# A nanobody against the glutamine-binding protein GlnH

The target was GlnH, the glutamine-binding protein of an ABC transporter, and the binder was a nanobody of 115 residues.

Target sequence: MRTYIKAALTAVVATLTSTAAMADALQDIKDAGKIVVGVKQDYKPWGYLTSDGELQGLEIDLAKDVAERLGVDVELVPVVASNRMEFLQQGRINLIIATMGDNEQRRQVIGMIEPNYYAGGTNVLAPKAAGLKNWDDLKGADVCALQGSYYNKRVTQLYGPNLVAFAGIPEATAALLNGSCIAFLYDNTWIESQLASDAQWAEFEMPFPTEDPQAWSIAVPLEELDQPYGQLMSEIVTDWHKSGYLIERNAANGIAPSPFLQAEHDRLK

Starting nanobody: QVQLVESGGGLVQAGGSLRLSCAASGFSVSLYSLYWYRQAPGKEREWVAAIRLIGGRTEYADSVKGRFTISRDNAKNTVYLQMNSLKPEDTAVYYCYVKRSGEYWGQGTQVTVSA

Computed backbone of the complex, before any changes:
């Protein structure tokens, strides 16, 4: 009787070395037959929801390409700046492709894939009638922003606006249009594309020099960065640049040529 | 420009073997899943084999399992279909296929298995 109890305790110790310690994200994706990708749904034309309820855009093309390369299905999950890293850490998504700026703070908590796949910078969308000319004009003004945007802290510290933060672009732009804020602090890439393509912004402008350029990275869970999953994602992004795929998809989505994409293509080809 | 070019087809007696090649250009076979299909006269095109990027996984239709082997040579940017123990019902045009923001097919290579 006591000898069998000791053997059972040995078996319990052996089960602590089960396959859970050896599982990686590639095996999980293979077993599920799908990759779950966090994307934007409010960032036309990088990631947006059409009137028919379909997700489209440059980053949706990229998510589908990852799935097509792997030979699995794609599931797209809309994310925002304030939740995308948590969703990745919780395993609700396998991959972020969602206009996410690469910085050292984020590198401590998620696996930021090298090389970067795109780049943008900080600016504002504002009515022409507001007469804003430079960043110092924001001092003490009510300025709409999104929760979790990388540049919110920097802009507040340097220029002193009163940031009014919203969960998403529709809420922030509604507040801008009804006059609750004098400007919307956001990515120059989004602002430029809206001004070029959407008549509702005809009396609006991007009035400042773009600041604080920031490259974007796709991301995997931190523990996967140096594992086969993270290494494969890095190879895919490298191939996107080398092959000119990113330049082609950028143009196919009606986005102005990107000097960042051209420079990376030239470097990696 | 994604391009797939099949070769290696021909006439072979039942029980014989052939190796088909699919030379790829415009993308790297090491970074995609690739597939073989075939179409017999008067029949719908049917899937034959896959080599998936994830896990290096190979898969086969039941009708060819154990007889056909899909493989790739990354240095030559080429996918192969080794066909052993060929039967007259394997007679078809064989196509290489990849999905990359669209569907890409080769022009096919004829395999004829005589009784």
């Amino acid at each position: 009787m006591r000898t069998y109890i000791k053997a059972a305790l040995t078996a319990v110790v052996a089960t602590l070395t089960s396959t859970a310690a050896m599982a990686d994200a590639l095996q999980d994706i293979k077993d599920a037959g799908k990759i779950v990708v966090g994307v934007k749904q409010d960032y036309k034309p990088w990631g947006y929801l059409t009137s028919d309820g379909e997700l489209q855009g440059l980053e949706i093309d990229l998510a589908k390409d990852v799935a097509e390369r792997l030979g699995v299905d794609v599931e797209l999950v809309p994310v925002v700046a304030s939740n995308r890293m948590e969703f990745l850490q919780q395993g609700r998504i396998n991959l972020i492709i969602a206009t996410m700026g690469d910085n050292e703070q984020r590198r401590q908590v998620i696996g930021m894939i090298e090389p970067n796949y795109y780049a943008g910078g900080t600016n504002v969308l504002a009515p022409k009638a507001a007469g804003l000319k430079n960043w110092d004009d924001l001092k003490g003004a009510d300025v709409c922003a999104l929760q979790g945007s990388y540049y919110n802290k920097r802009v507040t510290q340097l220029y002193g606006p009163n940031l009014v933060a919203f969960a998403g672009i529709p809420e922030a732009t509604a507040a801008l249009l009804n006059g609750s804020c004098i400007a919307f602090l956001y990515d120059n890439t989004w602002i430029e594309s809206q001004l070029a393509s959407d008549a509702q912004w005809a009396e609006f402008e991007m009035p400042f020099p773009t600041e604080d350029p920031q490259a974007w990275s796709i991301a995997v869970p931190l523990e996967e960065l140096d594992q086969p999953y993270g290494q494969l994602m890095s190879e895919i992004v490298t191939d996107w640049h080398k092959s000119g795929y990113l330049i082609e998809r950028n143009a196919a989505n009606g986005i102005a040529p990107s000097p960042f994409l051209q420079a990376e293509h030239d470097r990696l080809k | 420009q994604v391009q797939l070019v099949e070769s290696g087809g021909g006439l072979v007696q039942a029980g014989g073997s052939l190796r088909l090649s699919c030379a790829a250009s415009g993308f790297s076979v090491s970074l995609y899943s690739l597939y073989w299909y075939r179409q017999a006269p008067g029949k719908e095109r049917e899937w034959v084999a896959a080599i998936r990027l994830i896990g290096g996984r190979t898969e086969y239709a039941d009708s060819v399992k154990g007889r056909f082997t899909i493989s790739r040579d990354n240095a030559k940017n080429t996918v192969y279909l080794q066909m052993n123990s060929l039967k007259p019902e394997d007679t078809a045009v064989y196509y290489c296929y990849v999905k990359r923001s669209g569907e890409y097919w080769g022009q096919g290579t004829q395999v004829t298995v005589s009784a």

The site on the target was largely helical. It centred on the stretch from D65 to V72, where a helix ended and ran into a loop, with L26, I29 and K30 on one flank and L232, D239 and Y245 on the other. The nanobody met it with all three binding loops, CDR1, CDR2 and CDR3. Positions are numbered sequentially along each chain, not by an antibody scheme.

All structures and binding outcomes here were computed, and none was measured. Each candidate was made from the best design so far, the incumbent, and compared with it.

1. The first candidate carried two changes in CDR2, R to Y at position 52 and I to L at position 54. R52 had hydrogen-bonded to the backbone of target G71, while I54 had packed against target L26, I29, K30 and L70 and made a backbone hydrogen bond with L70. In this binder, the pair was predicted to reduce binding greatly, and it was discarded. Y52 rested against G71 without a hydrogen bond, and L54 kept the packing partners but lost the backbone bond. Binder S33 also lost its backbone-to-backbone bond with target R69 and its bond to L70, though new bonds formed nearby. The loops seemed to have shifted on the helix end, but neither change could be blamed individually.

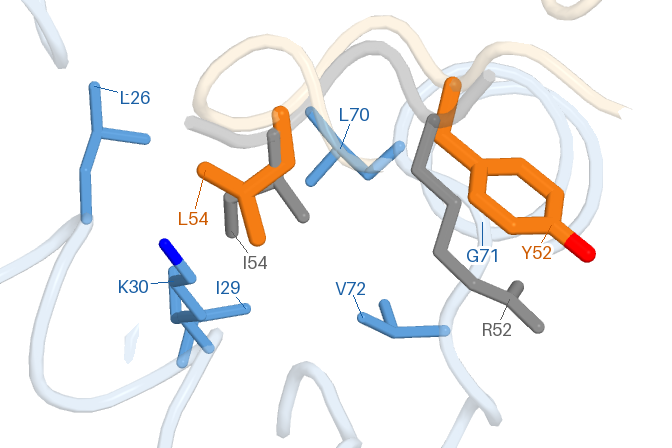
R to Y at position 52 and I to L at position 54 near target L26, I29, K30, L70 and G71, with old side chains in gray, new ones in orange and target residues in blue. Throughout, dashed lines are the polar contacts of just the one model drawn; the text goes by what most predictions agree on, which may be fewer bonds.

2. R to L at position 52 was tried alone, again removing the arginine that bonded to target G71. Provided leucine was present, the binder's hold was expected to tighten, and this candidate became the incumbent. L52 only grazed target L70 and G71, and binder Y32 lost its hydrogen bond to target D65, so the contacts did not explain the gain. Possibly a compact, neutral side chain was easier to accommodate here than a long, charged one.

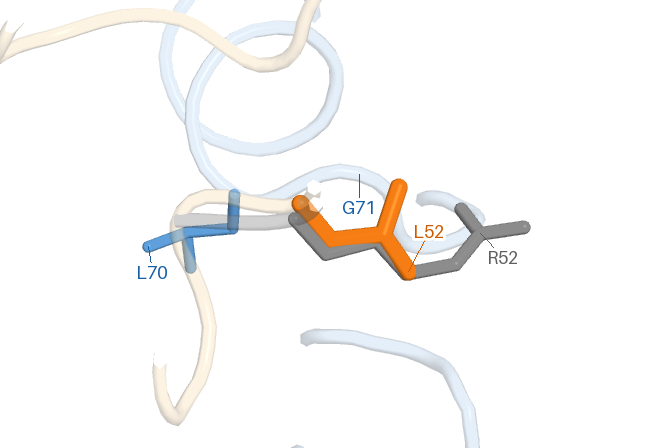
R to L at position 52, beside target L70 and G71.

3. The next candidate combined G to D at position 55 with R to Y at position 57. Both old residues had lain at the fringe of target K30, hardly in contact. With these changes, predicted binding improved, and both were carried forward. D55 packed against K30 and formed a salt bridge with it, and Y57 packed against the same lysine. Adding a negative charge and removing a positive one plausibly suited this cationic spot, although their separate contributions were unknown.

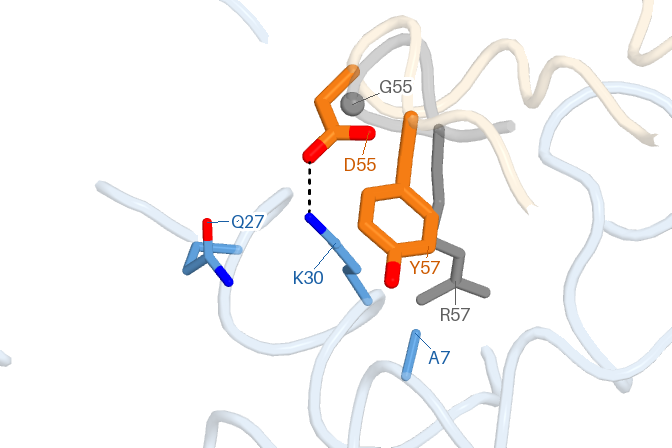
G to D at position 55 and R to Y at position 57, with target Q27 and K30.

4. In CDR1, S was changed to L at position 33. The serine had made a backbone-to-backbone hydrogen bond with target R69 and had also bonded to the backbone of R69, L70 and G71. In this binder, leucine was predicted to reduce binding severely, and it was rejected. The complex could not be modelled with confidence, so no new contacts could be assigned. A helix end exposes backbone groups that need polar partners, and leucine probably failed both by lacking a hydroxyl and by needing more room.

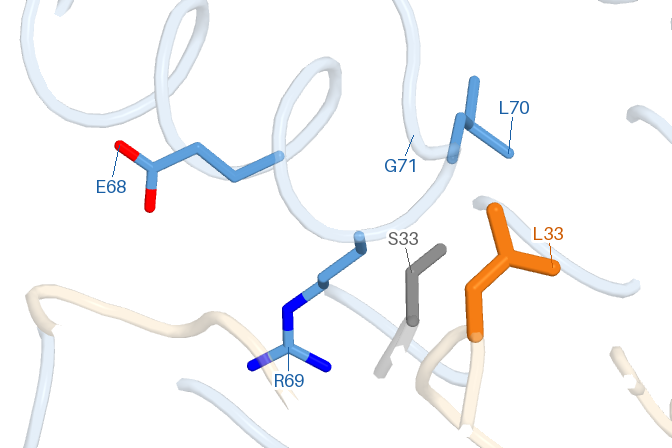
S to L at position 33, with target E68, R69, L70 and G71.

5. L to R at position 52 restored the starting residue in place of a leucine that only brushed target L70 and G71. With arginine back, the modelled hold loosened, and L52 stayed. R52 regained its hydrogen bond to the G71 backbone. The result agreed with candidate 2 and suggested that this bond did not repay the cost of confining a flexible, charged side chain.

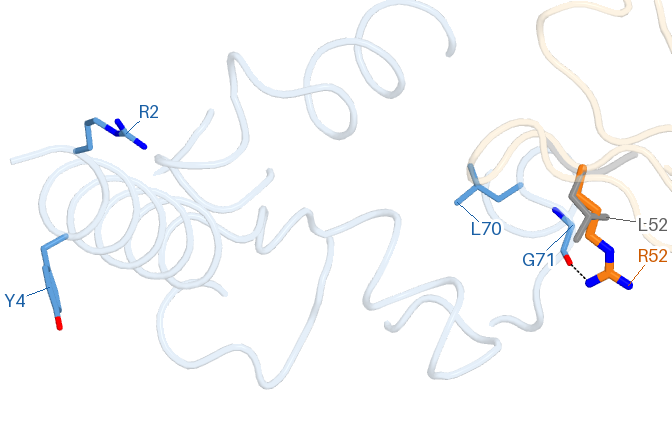
L to R at position 52, with target R2, Y4, L70 and G71.

6. Y to W at position 32 replaced a tyrosine that had packed against target R69 and hydrogen-bonded to it. With tryptophan, predicted binding held roughly steady, and the incumbent kept Y32. W32 lost the hydrogen bond but packed against both E68 and R69 of the target. The broader ring may have made up in surface contact what it gave away in polar bonding.

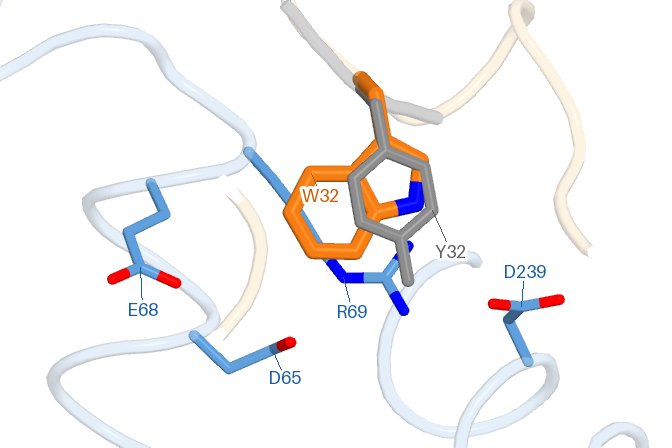
Y to W at position 32, with target D65, E68, R69 and D239.

7. S to Y at position 33 exchanged the serine bonded to the backbone of target R69, L70 and G71 for a larger residue that also bore a hydroxyl. In this binder, the change was predicted to reduce binding sharply, and S33 was retained. No reliable bound arrangement emerged. Taken with candidate 4, this implied that a hydroxyl was not enough, and that the side chain also had to be short.

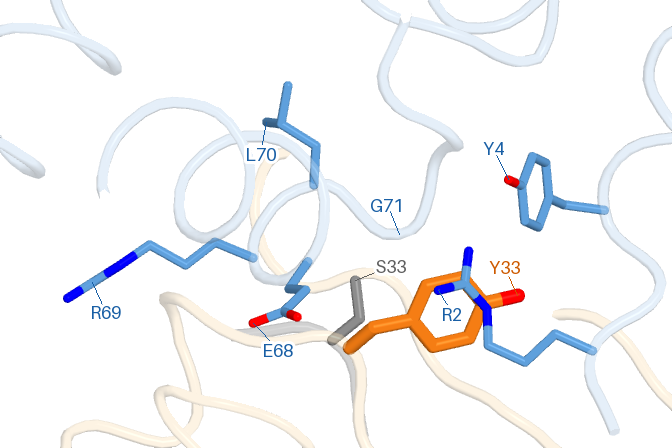
S to Y at position 33, laid onto the incumbent's pose, with target E68, R69, L70 and G71.

8. I to L at position 54 was now tested on its own. The isoleucine had sat among target L26, I29, K30 and L70, with its backbone bonded to that of L70. Provided leucine was present, the hold was expected to loosen, so the change was dropped. L54 still reached L26 and K30 but lost I29, L70 and the backbone bond, and binder D55 no longer packed against K30. Since the two residues are isomers, shape was the likely cause. Branching next to the backbone may have set the loop for the bond to L70, which had also been absent in candidate 1.

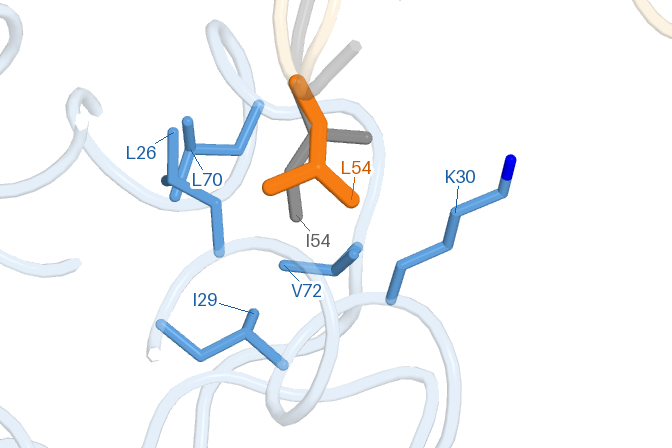
I to L at position 54, with target L26, I29, K30, L70 and V72.

9. L was changed to F at position 31, where the leucine had packed against target D239 and hydrogen-bonded through its backbone to target R69. With phenylalanine, predicted binding weakened greatly, and the incumbent stood. F31 kept those contacts and added packing against target E235, while binder Y32 bonded to D65 and binder R100 packed against Y245. These additions did not account for the loss, though a large nonpolar ring may have been a poor neighbour for the acidic E235 and D239.

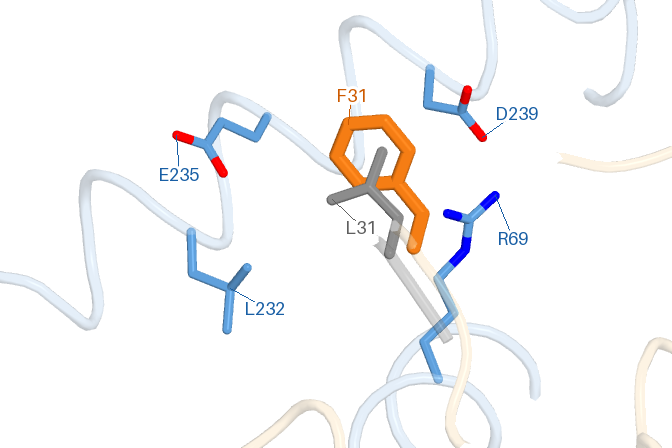
L to F at position 31, with target R69, L232, E235 and D239.

10. This candidate paired L to I at position 52 with Y to R at position 57. L52 had made glancing contact with target L70 and G71, and Y57 had packed against target K30. In this binder, the pair did not appreciably alter predicted binding, and neither change was kept. I52 touched the target as lightly as leucine had, whereas R57 brought a positive charge close to K30. Elsewhere, binder L53 lost contact with target L232, and binder R100 gained packing against Y245 and a salt bridge with E248. Gains and losses may have cancelled, so neither change was shown to be neutral alone.

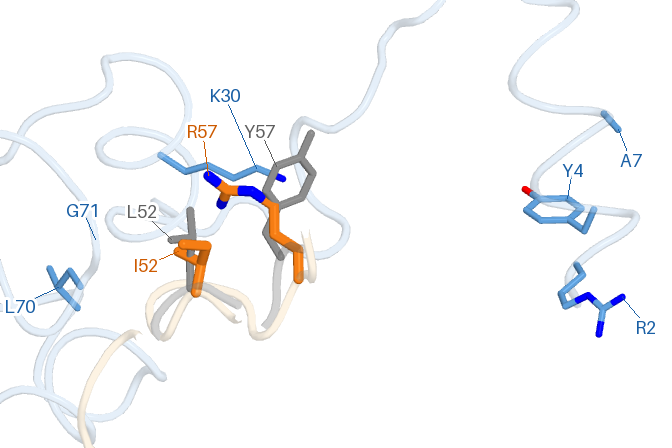
L to I at position 52 and Y to R at position 57, with target K30, L70 and G71.

11. In CDR3, R to F at position 100 replaced an arginine that only skimmed target E68, S243 and Y245. With phenylalanine in place, the hold was predicted to loosen, and R100 remained. F100 found no consistent contact with the target. The arginine may have offered a loose attraction to nearby acidic residues that a nonpolar ring could not supply.

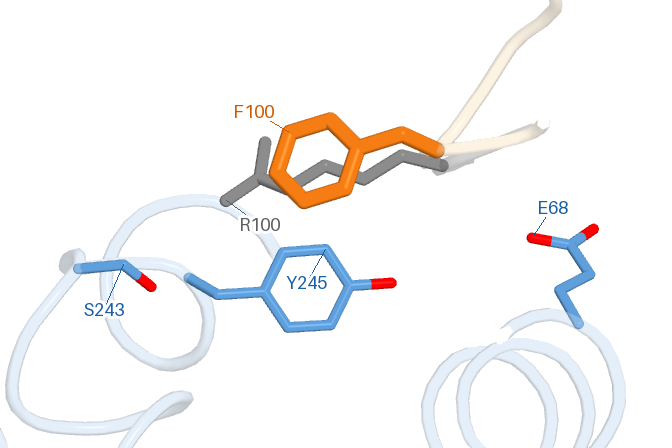
R to F at position 100, with target E68, S243 and Y245.

12. L to S at position 53 shortened a CDR2 side chain that had packed against target R69, L70 and L232. With serine, computed binding weakened drastically, and the change was set aside. The nanobody could no longer be placed on the target with confidence. The leucine had probably served as a hydrophobic anchor between the target's leucines and the hydrocarbon stem of R69, a role that a small polar residue could not fill.

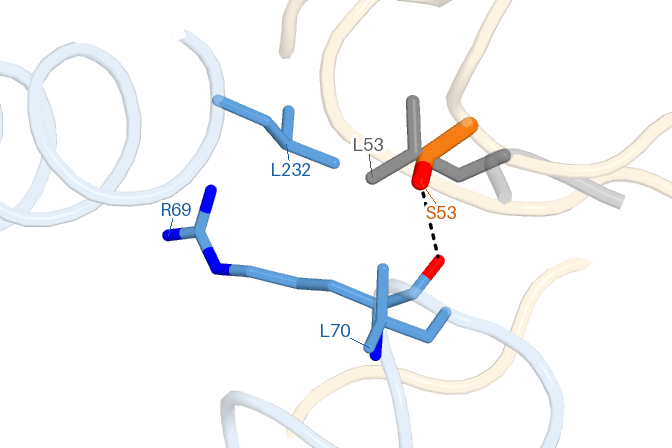
L to S at position 53, with target R69, L70 and L232.

13. K was changed to R at position 99, where the lysine had packed against target E68. In this binder, arginine left predicted binding about the same, and K99 was kept. R99 preserved the packing and added a salt bridge with E68. Such a pair may bring little net benefit, because both charges must give up some contact with water to form it.

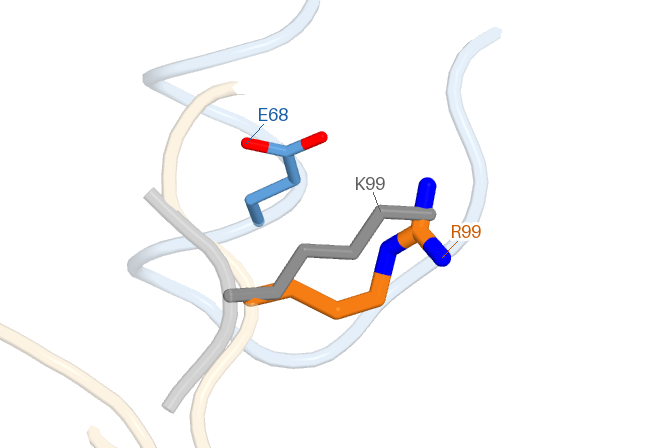
K to R at position 99, beside target E68.

14. Y to S at position 57 removed the ring that had packed against target K30. Provided serine was present, the hold was expected to tighten, and this candidate took over as the incumbent. S57 formed a hydrogen bond to K30, the lysine also paired with binder D55. A short polar side chain seemed to serve the lysine's charged tip better than an aromatic ring had.

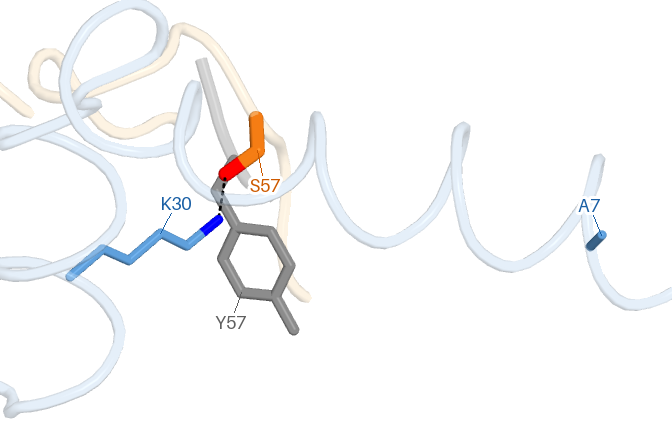
Y to S at position 57, with target A7 and K30.

15. L to D at position 53 put an acidic residue where the leucine had nestled against target R69, L70 and L232. With aspartate, predicted binding weakened severely, and L53 stayed. As with serine, the modelled complex was too uncertain to show new contacts. The nearby positive charge of R69 apparently could not compensate for lost hydrophobic packing and a carboxylate placed among leucines.

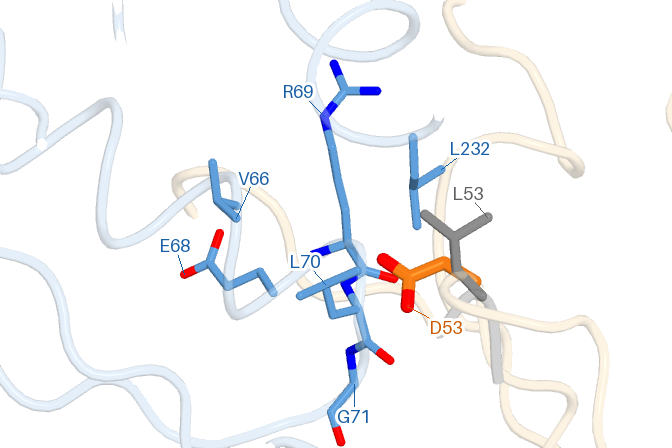
L to D at position 53, laid onto the incumbent's pose, with target V66, R69, L70 and L232.

The best design overall was candidate 14. It differed from the start by R to L at position 52, G to D at position 55 and R to S at position 57. It was predicted to bind far better than the starting nanobody, and its interface was modelled with confidence.

Final nanobody: QVQLVESGGGLVQAGGSLRLSCAASGFSVSLYSLYWYRQAPGKEREWVAAILLIDGSTEYADSVKGRFTISRDNAKNTVYLQMNSLKPEDTAVYYCYVKRSGEYWGQGTQVTVSA

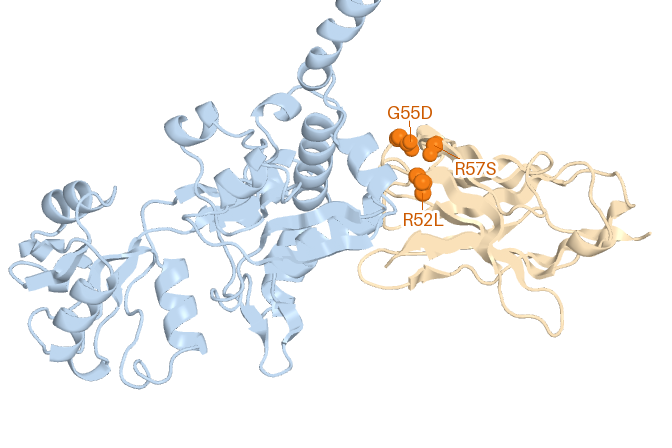
The whole final complex, with the target in pale blue, the binder in pale orange and the side chains that differ from the start as orange spheres.

Against this target, the predictions favored a close fit around the helix end at R69 to G71. Binder position 33 needed the small, polar serine to bond to the target backbone, position 53 a hydrophobic leucine against R69, L70 and L232, and position 54 the shape of isoleucine against L26, I29, K30 and L70. Beside this core, they favored leucine at position 52 and, facing target K30, an aspartate at 55 together with a serine at 57. Either aromatic residue tried served at position 32, and either basic residue at 99, while the unchanged S101 bonded to target E68 and Y245.

The predictions argued against bulk at position 33, polar or acidic residues at 53, leucine at 54, arginine at 52 and phenylalanine at 31 or 100. An extra contact was not in itself a reason to expect tighter binding.